# Substitutions in a minibinder against an Orientia tsutsugamushi TPR protein

The target is a TPR repeat family protein from Orientia tsutsugamushi, and the sequence used here may represent just one of its domains.

Target sequence: MLLIDNYDIAIKHKPDLAEAYMNKGVALRKLGQHQEAIKKFNLAIKYQPGFAEAYMNKGDTLKQLGQREKAIKNFELAIKYNPGLIAPYISNVLKKLEMQ

The site was an almost entirely helical surface running from R68 to Q100. Charged residues such as R68, E69 and E76 lay toward one end, followed by a largely nonpolar stretch including F75, I79, P83, A87, Y89, I90, L94 and L97. The binder, an 88-residue miniprotein, faced it with helices 1 and 2.

Starting binder: SALEAEIARLEAELRRLARIIFRLLADYEAAKNKSKALAAKLLKEAVRYDVKFSEVFRKYRRVRRALREANGLPPDPDDLADDDDDLD

The two are predicted to dock like this:
């Protein structure tokens, strides 16, 4: 096995890069740049396909854009990969709505 | 294994319940500025499904703890967050 093959393996499995794209997407969403945020969440998912947090953030951004069915699909994928991430999100959303 | 099959069943139920809750929330957003009565009904229904979601999620965490113990793994702190011996 050549050293080049080890670099190729490391490049394909870059969780640090996926997290960086996810964090950039979150920052873009906070700036109101929802379409650009989705592009970063897609890159995060490309580099880590089971990244539940990226699916959740993409779903939330799609919901804010009014893209209901796409948002639901991404929330379902977030649950597939980490149900514990979604439970507090749902509870917090409902608590906020009930306070009104 | 039996524990793994139960986890898969619980994950499927969690996905089903969450799909219902998120659809109700999306319908709530569409209704909230058009009909306060419909919006209130939709929110009440979403809360009712969240109660069931929470019950299924607690069972999922208990089964996951049992599976980790059976595999010789330490408890996952995330599975222990809601233990309260004073609640029935």
């Amino acid at each position: 096995m050549l050293l080049i093959d080890n670099y190729d393996i490391a490049i394909k499995h870059k969780p640090d890069l996926a997290e960086a794209y996810m964090n950039k997407g979150v920052a873009l969403r906070k700036l109101g740049q929802h379409q650009e945020a989705i592009k970063k969440f897609n890159l995060a998912i490309k580099y880590q396909p089971g990244f539940a947090e990226a699916y959740m953030n993409k779903g939330d951004t799609l919901k804010q854009l009014g893209q209901r069915e796409k948002a639901i699909k991404n929330f379902e994928l977030a649950i597939k990969y980490n149900p514990g991430l979604i439970a507090p999100y749902i509870s917090n959303v409902l608590k906020k709505l009930e306070m009104q | 294994s039996a524990l793994e099959a139960e986890i898969a069943r619980l994950e499927a139920e969690l996905r089903r319940l969450a799909r219902i809750i998120f659809r109700l929330l999306a319908d709530y957003e569409a209704a909230k500025n058009k009909s306060k009565a419909l919006a209130a009904k939709l929110l009440k229904e979403a809360v009712r499904y969240d109660v069931k979601f929470s019950e299924v999620f607690r069972k999922y965490r208990r089964v996951r703890r049992a599976l980790r113990e059976a595999n010789g793994l330490p408890p996952d702190p995330d599975d222990l967050a809601d233990d309260d011996d004073d609640l029935d």

Each round made a substitution in the current lead, the best design up to that point, and was judged against it. All structures and effects on binding described here are computational estimates, with no experiment to confirm them.

## Round 1: D50G

D50, on binder helix 2, rested against the target's L94. Replacing it with glycine ranked worse, and the starting design remained the lead. The variant could not be placed on the target with confidence. Glycine has no side chain to cover L94 and tends to destabilize helices, either of which could explain the decline.

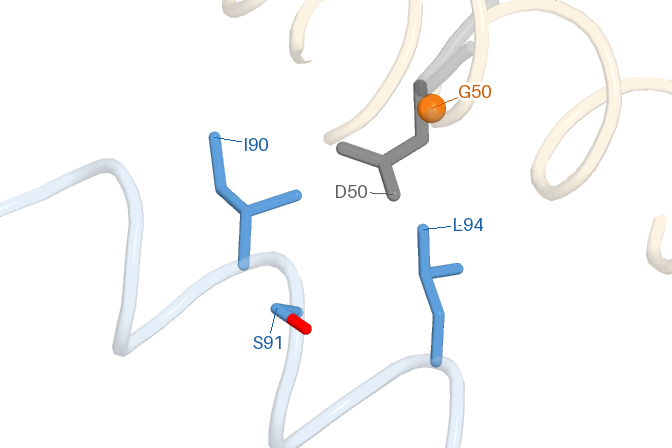
D50G beside target I90, S91 and L94, with the old side chain in gray, the new residue in orange and the target's residues in blue. Each close-up shows one of several predicted models, with close polar atoms joined by dashes; only those that persist from model to model count as bonds in the text.

## Round 2: L25F

The target's L94 also met L25, on binder helix 1. L25F was computed to be strongly unfavorable and was dropped. No reliable binding pose emerged, so any reason is tentative, but a rigid aromatic ring may not fit where a branched leucine did.

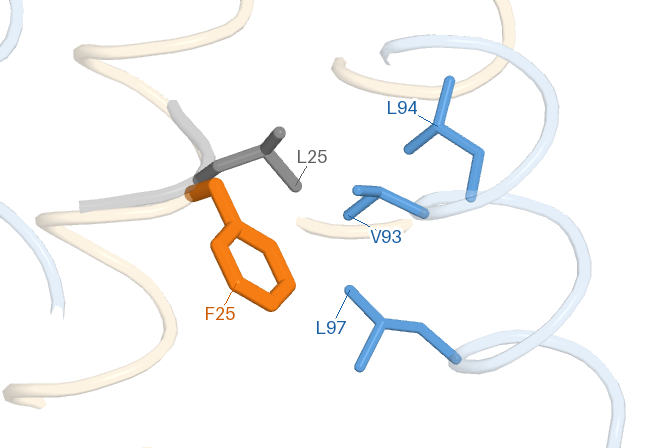
L25F near target V93, L94 and L97, with the variant overlaid on the earlier design's pose.

## Round 3: E11N

E11, early in helix 1, only grazed the target's P83. With asparagine there, the design ranked far better and became the current lead.

N11 hydrogen-bonded to the backbone of target I79 and K80 and lay against K80. Elsewhere, binder R15 gained contact with target E76, R19 with I72, and F53 with I79. These target residues sit near the end of a helix, where backbone carbonyls are often free. An asparagine amide can donate hydrogen bonds to them, which a glutamate carboxylate cannot, and this probably anchored helix 1.

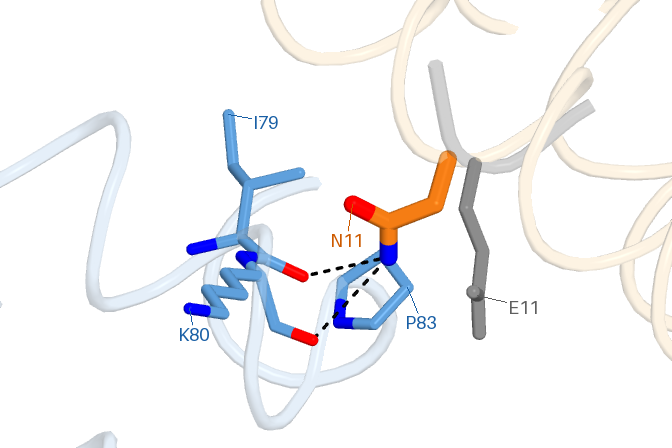
E11N with target I79, K80 and P83.

## Round 4: A46L

A46 on helix 2 made marginal contact with the target's L94. A46L ranked worse and was not kept.

The leucine did reach L94, but binder L25 moved from L94 to V93. Binder V47 also lost target E98, and binder D50 lost the hydrogen bond it made to S91 in the lead. The added bulk seems to have displaced neighbors that were already well placed.

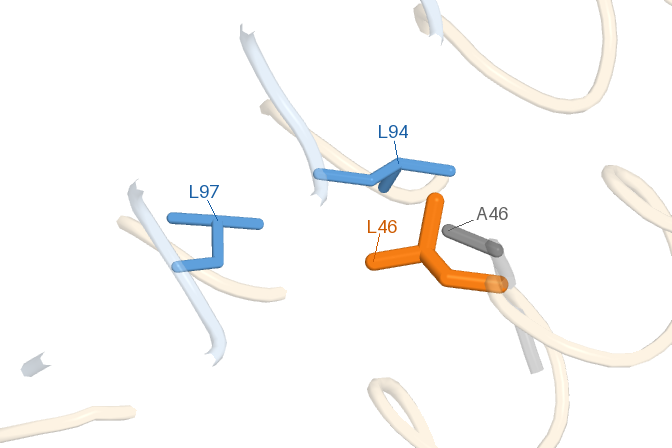
A46L next to target L94 and L97.

## Round 5: R48D

R48 belonged to helix 2 and had no consistent contact with the target. Reversing its charge was computed to be neutral, leaving the lead unchanged. D48 found no steady partner either, which is probably why so large a chemical change mattered so little.

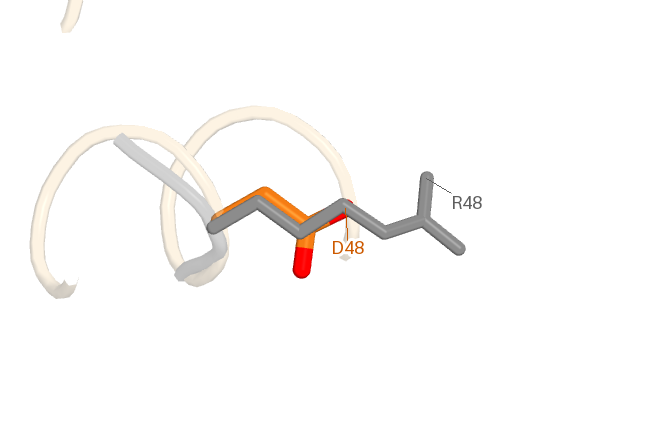
R48D, with no target residue near enough to be shown.

## Round 6: R23K

On helix 1, R23 formed a salt bridge with the target's E69. The lysine version ranked about level with the lead and was not adopted. K23 merely brushed R68, E69 and I72, while binder R19 picked up a salt bridge to E69. That handover may have offset the loss.

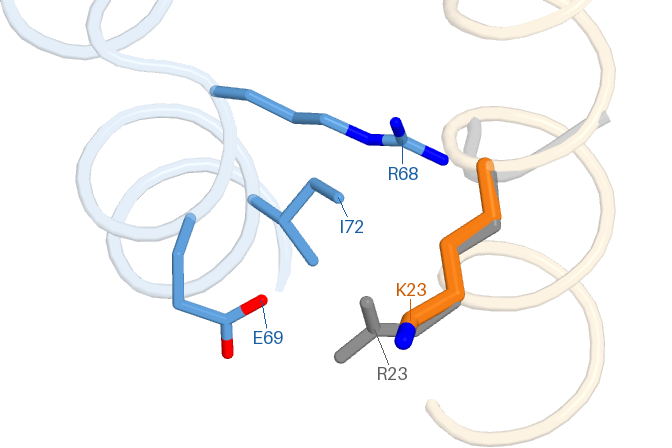
R23K among target R68, E69 and I72.

## Round 7: F57W

F57 on helix 2 covered the target's P83, G84 and A87. Enlarging it to tryptophan made no real difference to the ranking, so phenylalanine stayed.

W57 covered the same residues, although the binder lost the D50 hydrogen bond to S91 and the F53 contact with I79. Proline, glycine and alanine present a low surface that could plausibly accommodate either ring.

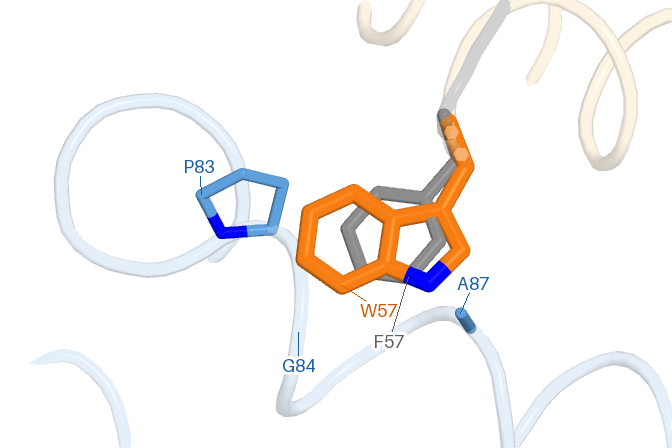
F57W against target P83, G84 and A87.

## Round 8: F53N

A helical turn away, binder F53 sat against the target's I79, A87 and I90. F53N ranked far worse and was discarded.

N53 hydrogen-bonded to the backbone of A87. Other contacts appeared too: binder F22 met target I86, while binder D50 leaned on S91 and S54 hydrogen-bonded to it. However, the ring's nonpolar contacts were gone, as was N11's hold on I79 and K80. The new polar bonds apparently could not replace a large hydrophobic group in the middle of the interface.

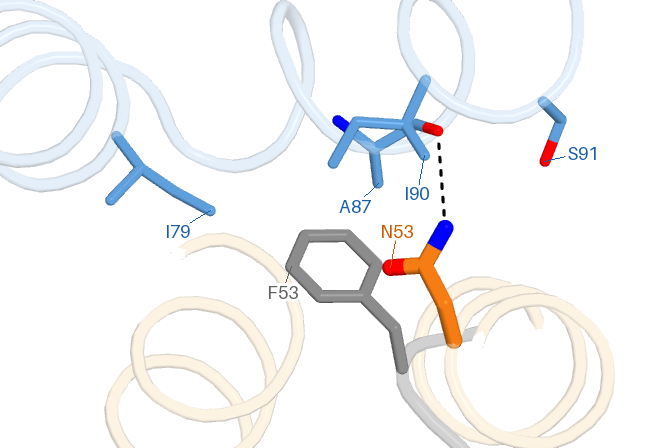
F53N with target I79, A87, I90 and S91.

## Round 9: E29D

E29 on helix 1 lay just within reach of the target's L97. Shortening it to aspartate left the ranking essentially unchanged, and the lead stood. D29 had no lasting target contact, suggesting that the original touch contributed little.

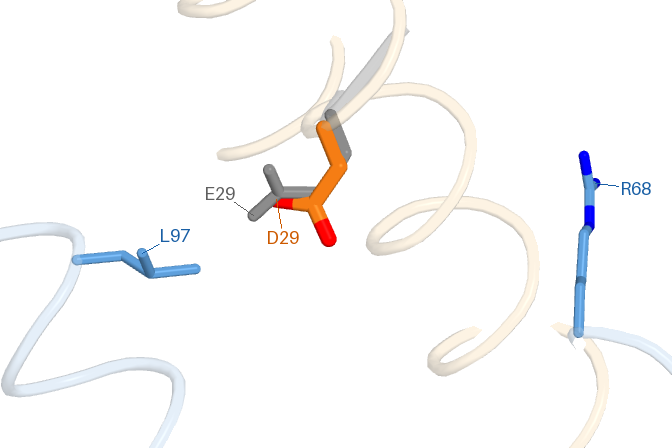
E29D near target R68 and L97.

## Round 10: F53W

This substitution put tryptophan in place of binder F53, whose ring contacted target I79, A87 and I90. It was computed to be roughly neutral and was not carried forward.

W53 kept A87 and reached P83, giving up I79 and I90. Binder I21 also lost I90, and D50 lost its bond to S91. Set beside F53N, this suggests that a large nonpolar surface here mattered more than its exact partners.

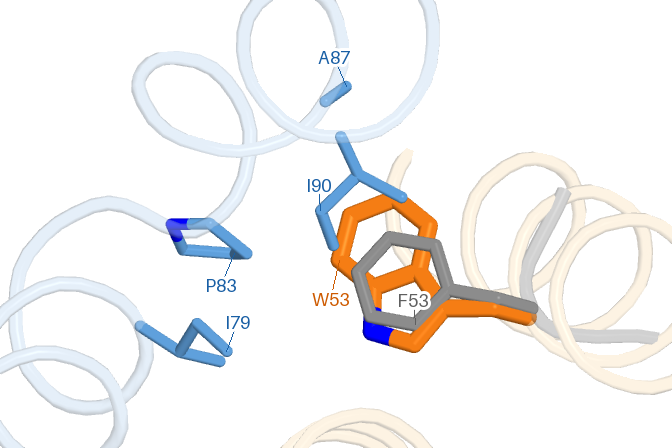
F53W with target I79, P83, A87 and I90.

## Round 11: E29L

Binder E29, with its glancing contact to target L97, was next changed to leucine. The variant ranked about the same as the lead, which was retained. Although leucine is a natural partner for L97, L29 made no steady contact. The position was probably too peripheral for its chemistry to count.

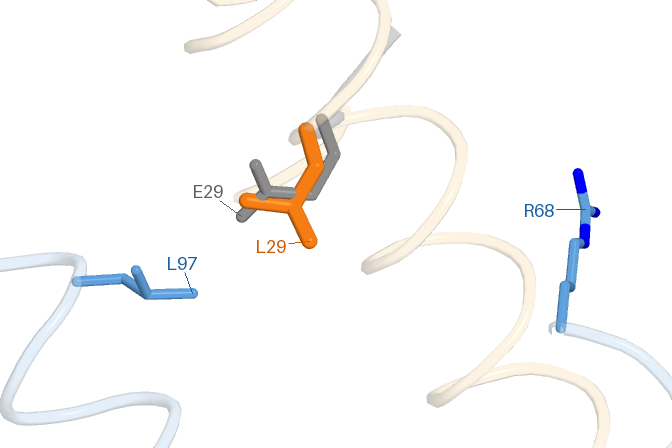
E29L near target R68 and L97.

## Round 12: D50F

In the current lead, binder D50 lay against target I90 and L94 and hydrogen-bonded to S91. Phenylalanine at this position was computed to be highly unfavorable and was rejected.

The binder adopted a different pose, with F50 against F75, I86 and Y89. The ring likely did not fit the original arrangement, so its new hydrophobic contacts came at the expense of that interface.

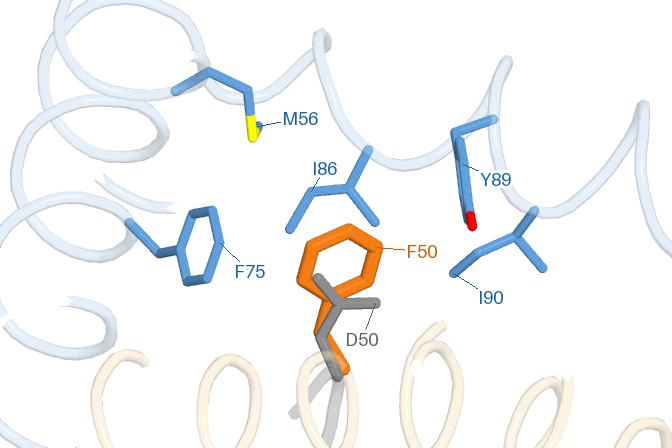
D50F with target M56, F75, I86, Y89 and I90, the old binder overlaid on the new pose.

## Round 13: Y28W

Y28 on helix 1 leaned on the target's L97. Y28W ranked neither better nor worse to any clear degree, so tyrosine remained. W28 made the same contact, and at this edge of the site either aromatic face seemed sufficient.

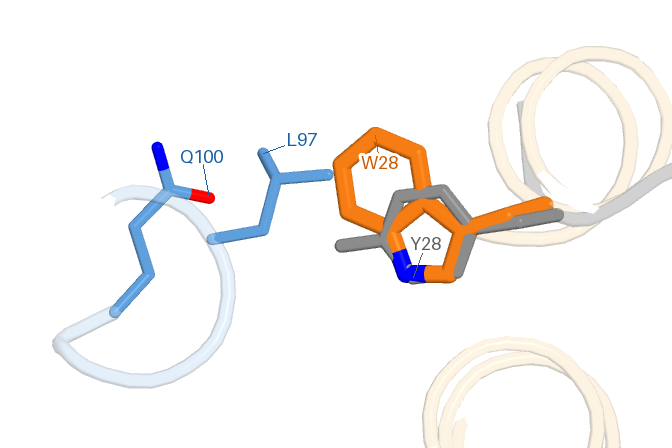
Y28W beside target L97 and Q100.

## Round 14: D50E

D50E lengthened the binder side chain that touched target I90 and L94 and bonded to S91. The result ranked on a par with the lead and did not replace it. E50 kept both nonpolar contacts without the hydrogen bond. That bond therefore looked dispensable, provided a side chain of modest size still lay against I90 and L94.

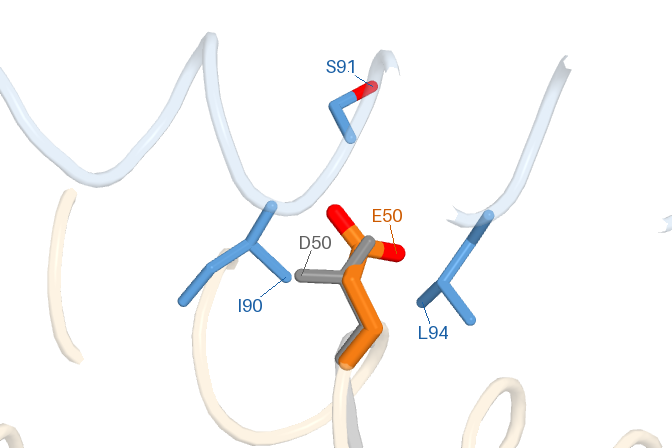
D50E with target I90, S91 and L94.

## Round 15: L14W

L14 on helix 1 was in contact with the target's P83. The tryptophan variant ranked much worse and was set aside.

The pose shifted, W14 had no stable target contact, and N11 lost its backbone hydrogen bonds to I79 and K80 along with its packing against K80. Position 14 is a turn from N11, so the bulky indole may have pushed that anchor away.

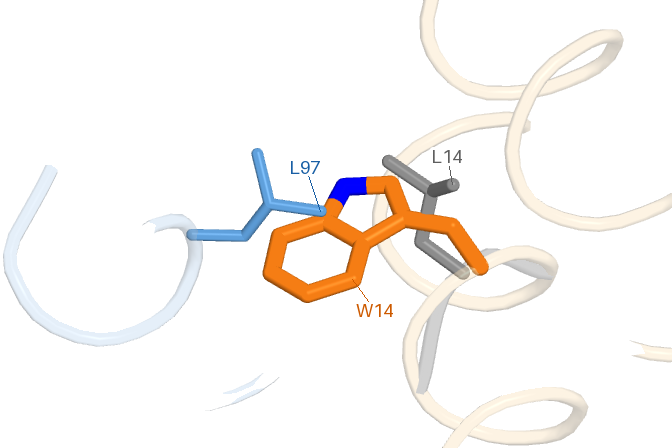
L14W with target L97, the old binder overlaid on the new pose.

## Round 16: L25Q

Glutamine was tried in place of binder L25, the helix 1 partner of target L94. It was computed to be strongly unfavorable, so leucine stayed.

As with L25F, the modeled pose was too uncertain to interpret. Glutamine is close to leucine in size but polar, whereas phenylalanine is nonpolar but larger. Together they suggest that this position needed both hydrophobicity and a leucine-like shape.

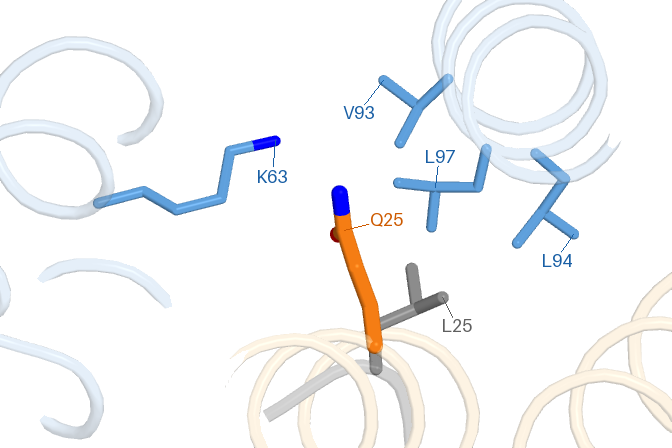
L25Q near target K63, V93, L94 and L97.

## Round 17: F22Y

F22 on helix 1 nestled among the target's I72, F75, Y89 and I90. Adding a hydroxyl to its ring ranked worse, and the lead held.

The binder shifted so that Y22 met L94 instead. Binder N11 no longer rested on K80, nor R19 on I72. The original pocket probably offered the hydroxyl too little room or no suitable hydrogen-bonding partner.

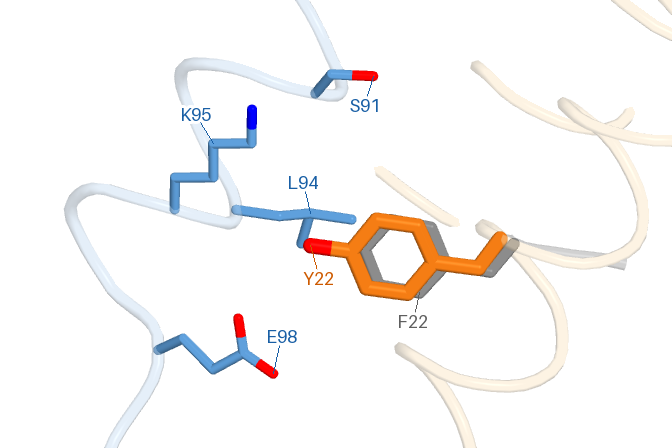
F22Y with target S91, L94, K95 and E98, the old binder overlaid on the new pose.

## Round 18: R23N

Binder R23, salt-bridged to target E69, was replaced with asparagine. This was computed to be favorable, and the variant, carrying E11N + R23N, became the current lead.

N23 hydrogen-bonded to target R68, and binder R19 took over the salt bridge to E69. R19 lost some packing against E76, and F53 lost I79. R19 had also reached E69 in R23K with no improvement, so that switch alone seems insufficient. More likely, a neutral hydrogen-bond acceptor suited the positive R68 better than arginine or lysine did. Indeed, R23 had sat close to that like charge in the starting design.

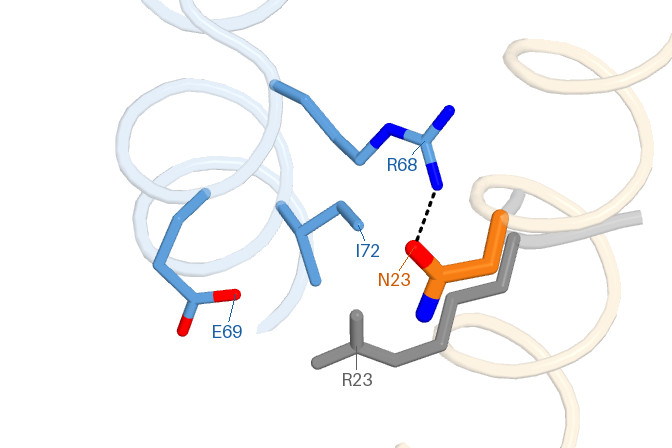
R23N among target R68, E69 and I72.

## Round 19: D50N

D50N removed the charge from the binder residue that contacted target I90 and L94 and hydrogen-bonded to S91. The ranking hardly moved, and aspartate was kept. N50 reproduced all of those interactions, implying that size and polarity mattered more here than negative charge.

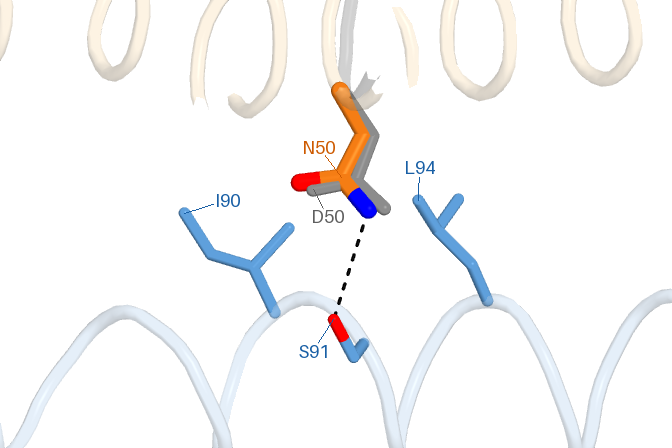
D50N with target I90, S91 and L94.

## The best design and what this target wants

The best design overall was E11N + R23N. It ranked far better than the start, and its interface was predicted with confidence.

Final binder: SALEAEIARLNAELRRLARIIFNLLADYEAAKNKSKALAAKLLKEAVRYDVKFSEVFRKYRRVRRALREANGLPPDPDDLADDDDDLD

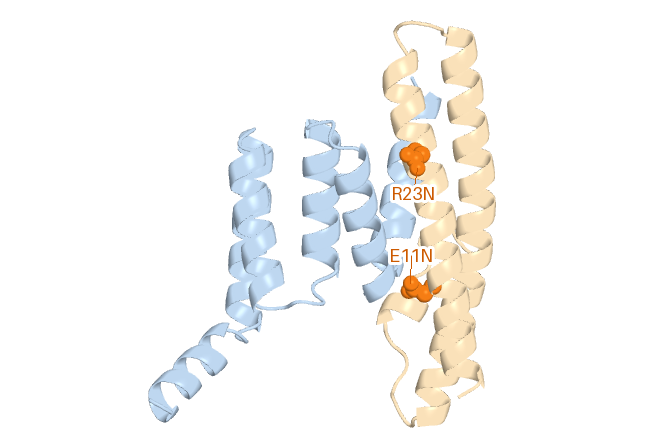
The final complex, with the target in pale blue, the binder in pale orange and the side chains changed from the start as orange spheres.

The predictions favored a closely fitted hydrophobic center. On the binder, that meant phenylalanine at 22 against target I72, F75, Y89 and I90, leucine at 25 against L94, and leucine at 14 against P83. Binder positions 53 and 57, over the stretch from P83 to I90, accepted either phenylalanine or tryptophan, and position 28 took tyrosine or tryptophan against L97. Position 50 suited a modest polar side chain, with aspartate, glutamate and asparagine ranking alike.

Both gains came from neutral amides at the rim: binder N11 bonding to the backbone of target I79 and K80, and N23 bonding to R68. Salt bridges from binder R19 to E69 and E76, and from D27 to R68, completed that side, though neither binder residue was varied. Positions 29 and 48 were indifferent to the substitutions tried.

The predictions disfavored extra bulk at binder positions 14, 25 and 46, a phenyl ring or glycine at 50, and added polarity at 22, 25 and 53. A new contact was of little use when making it disturbed the surrounding fit.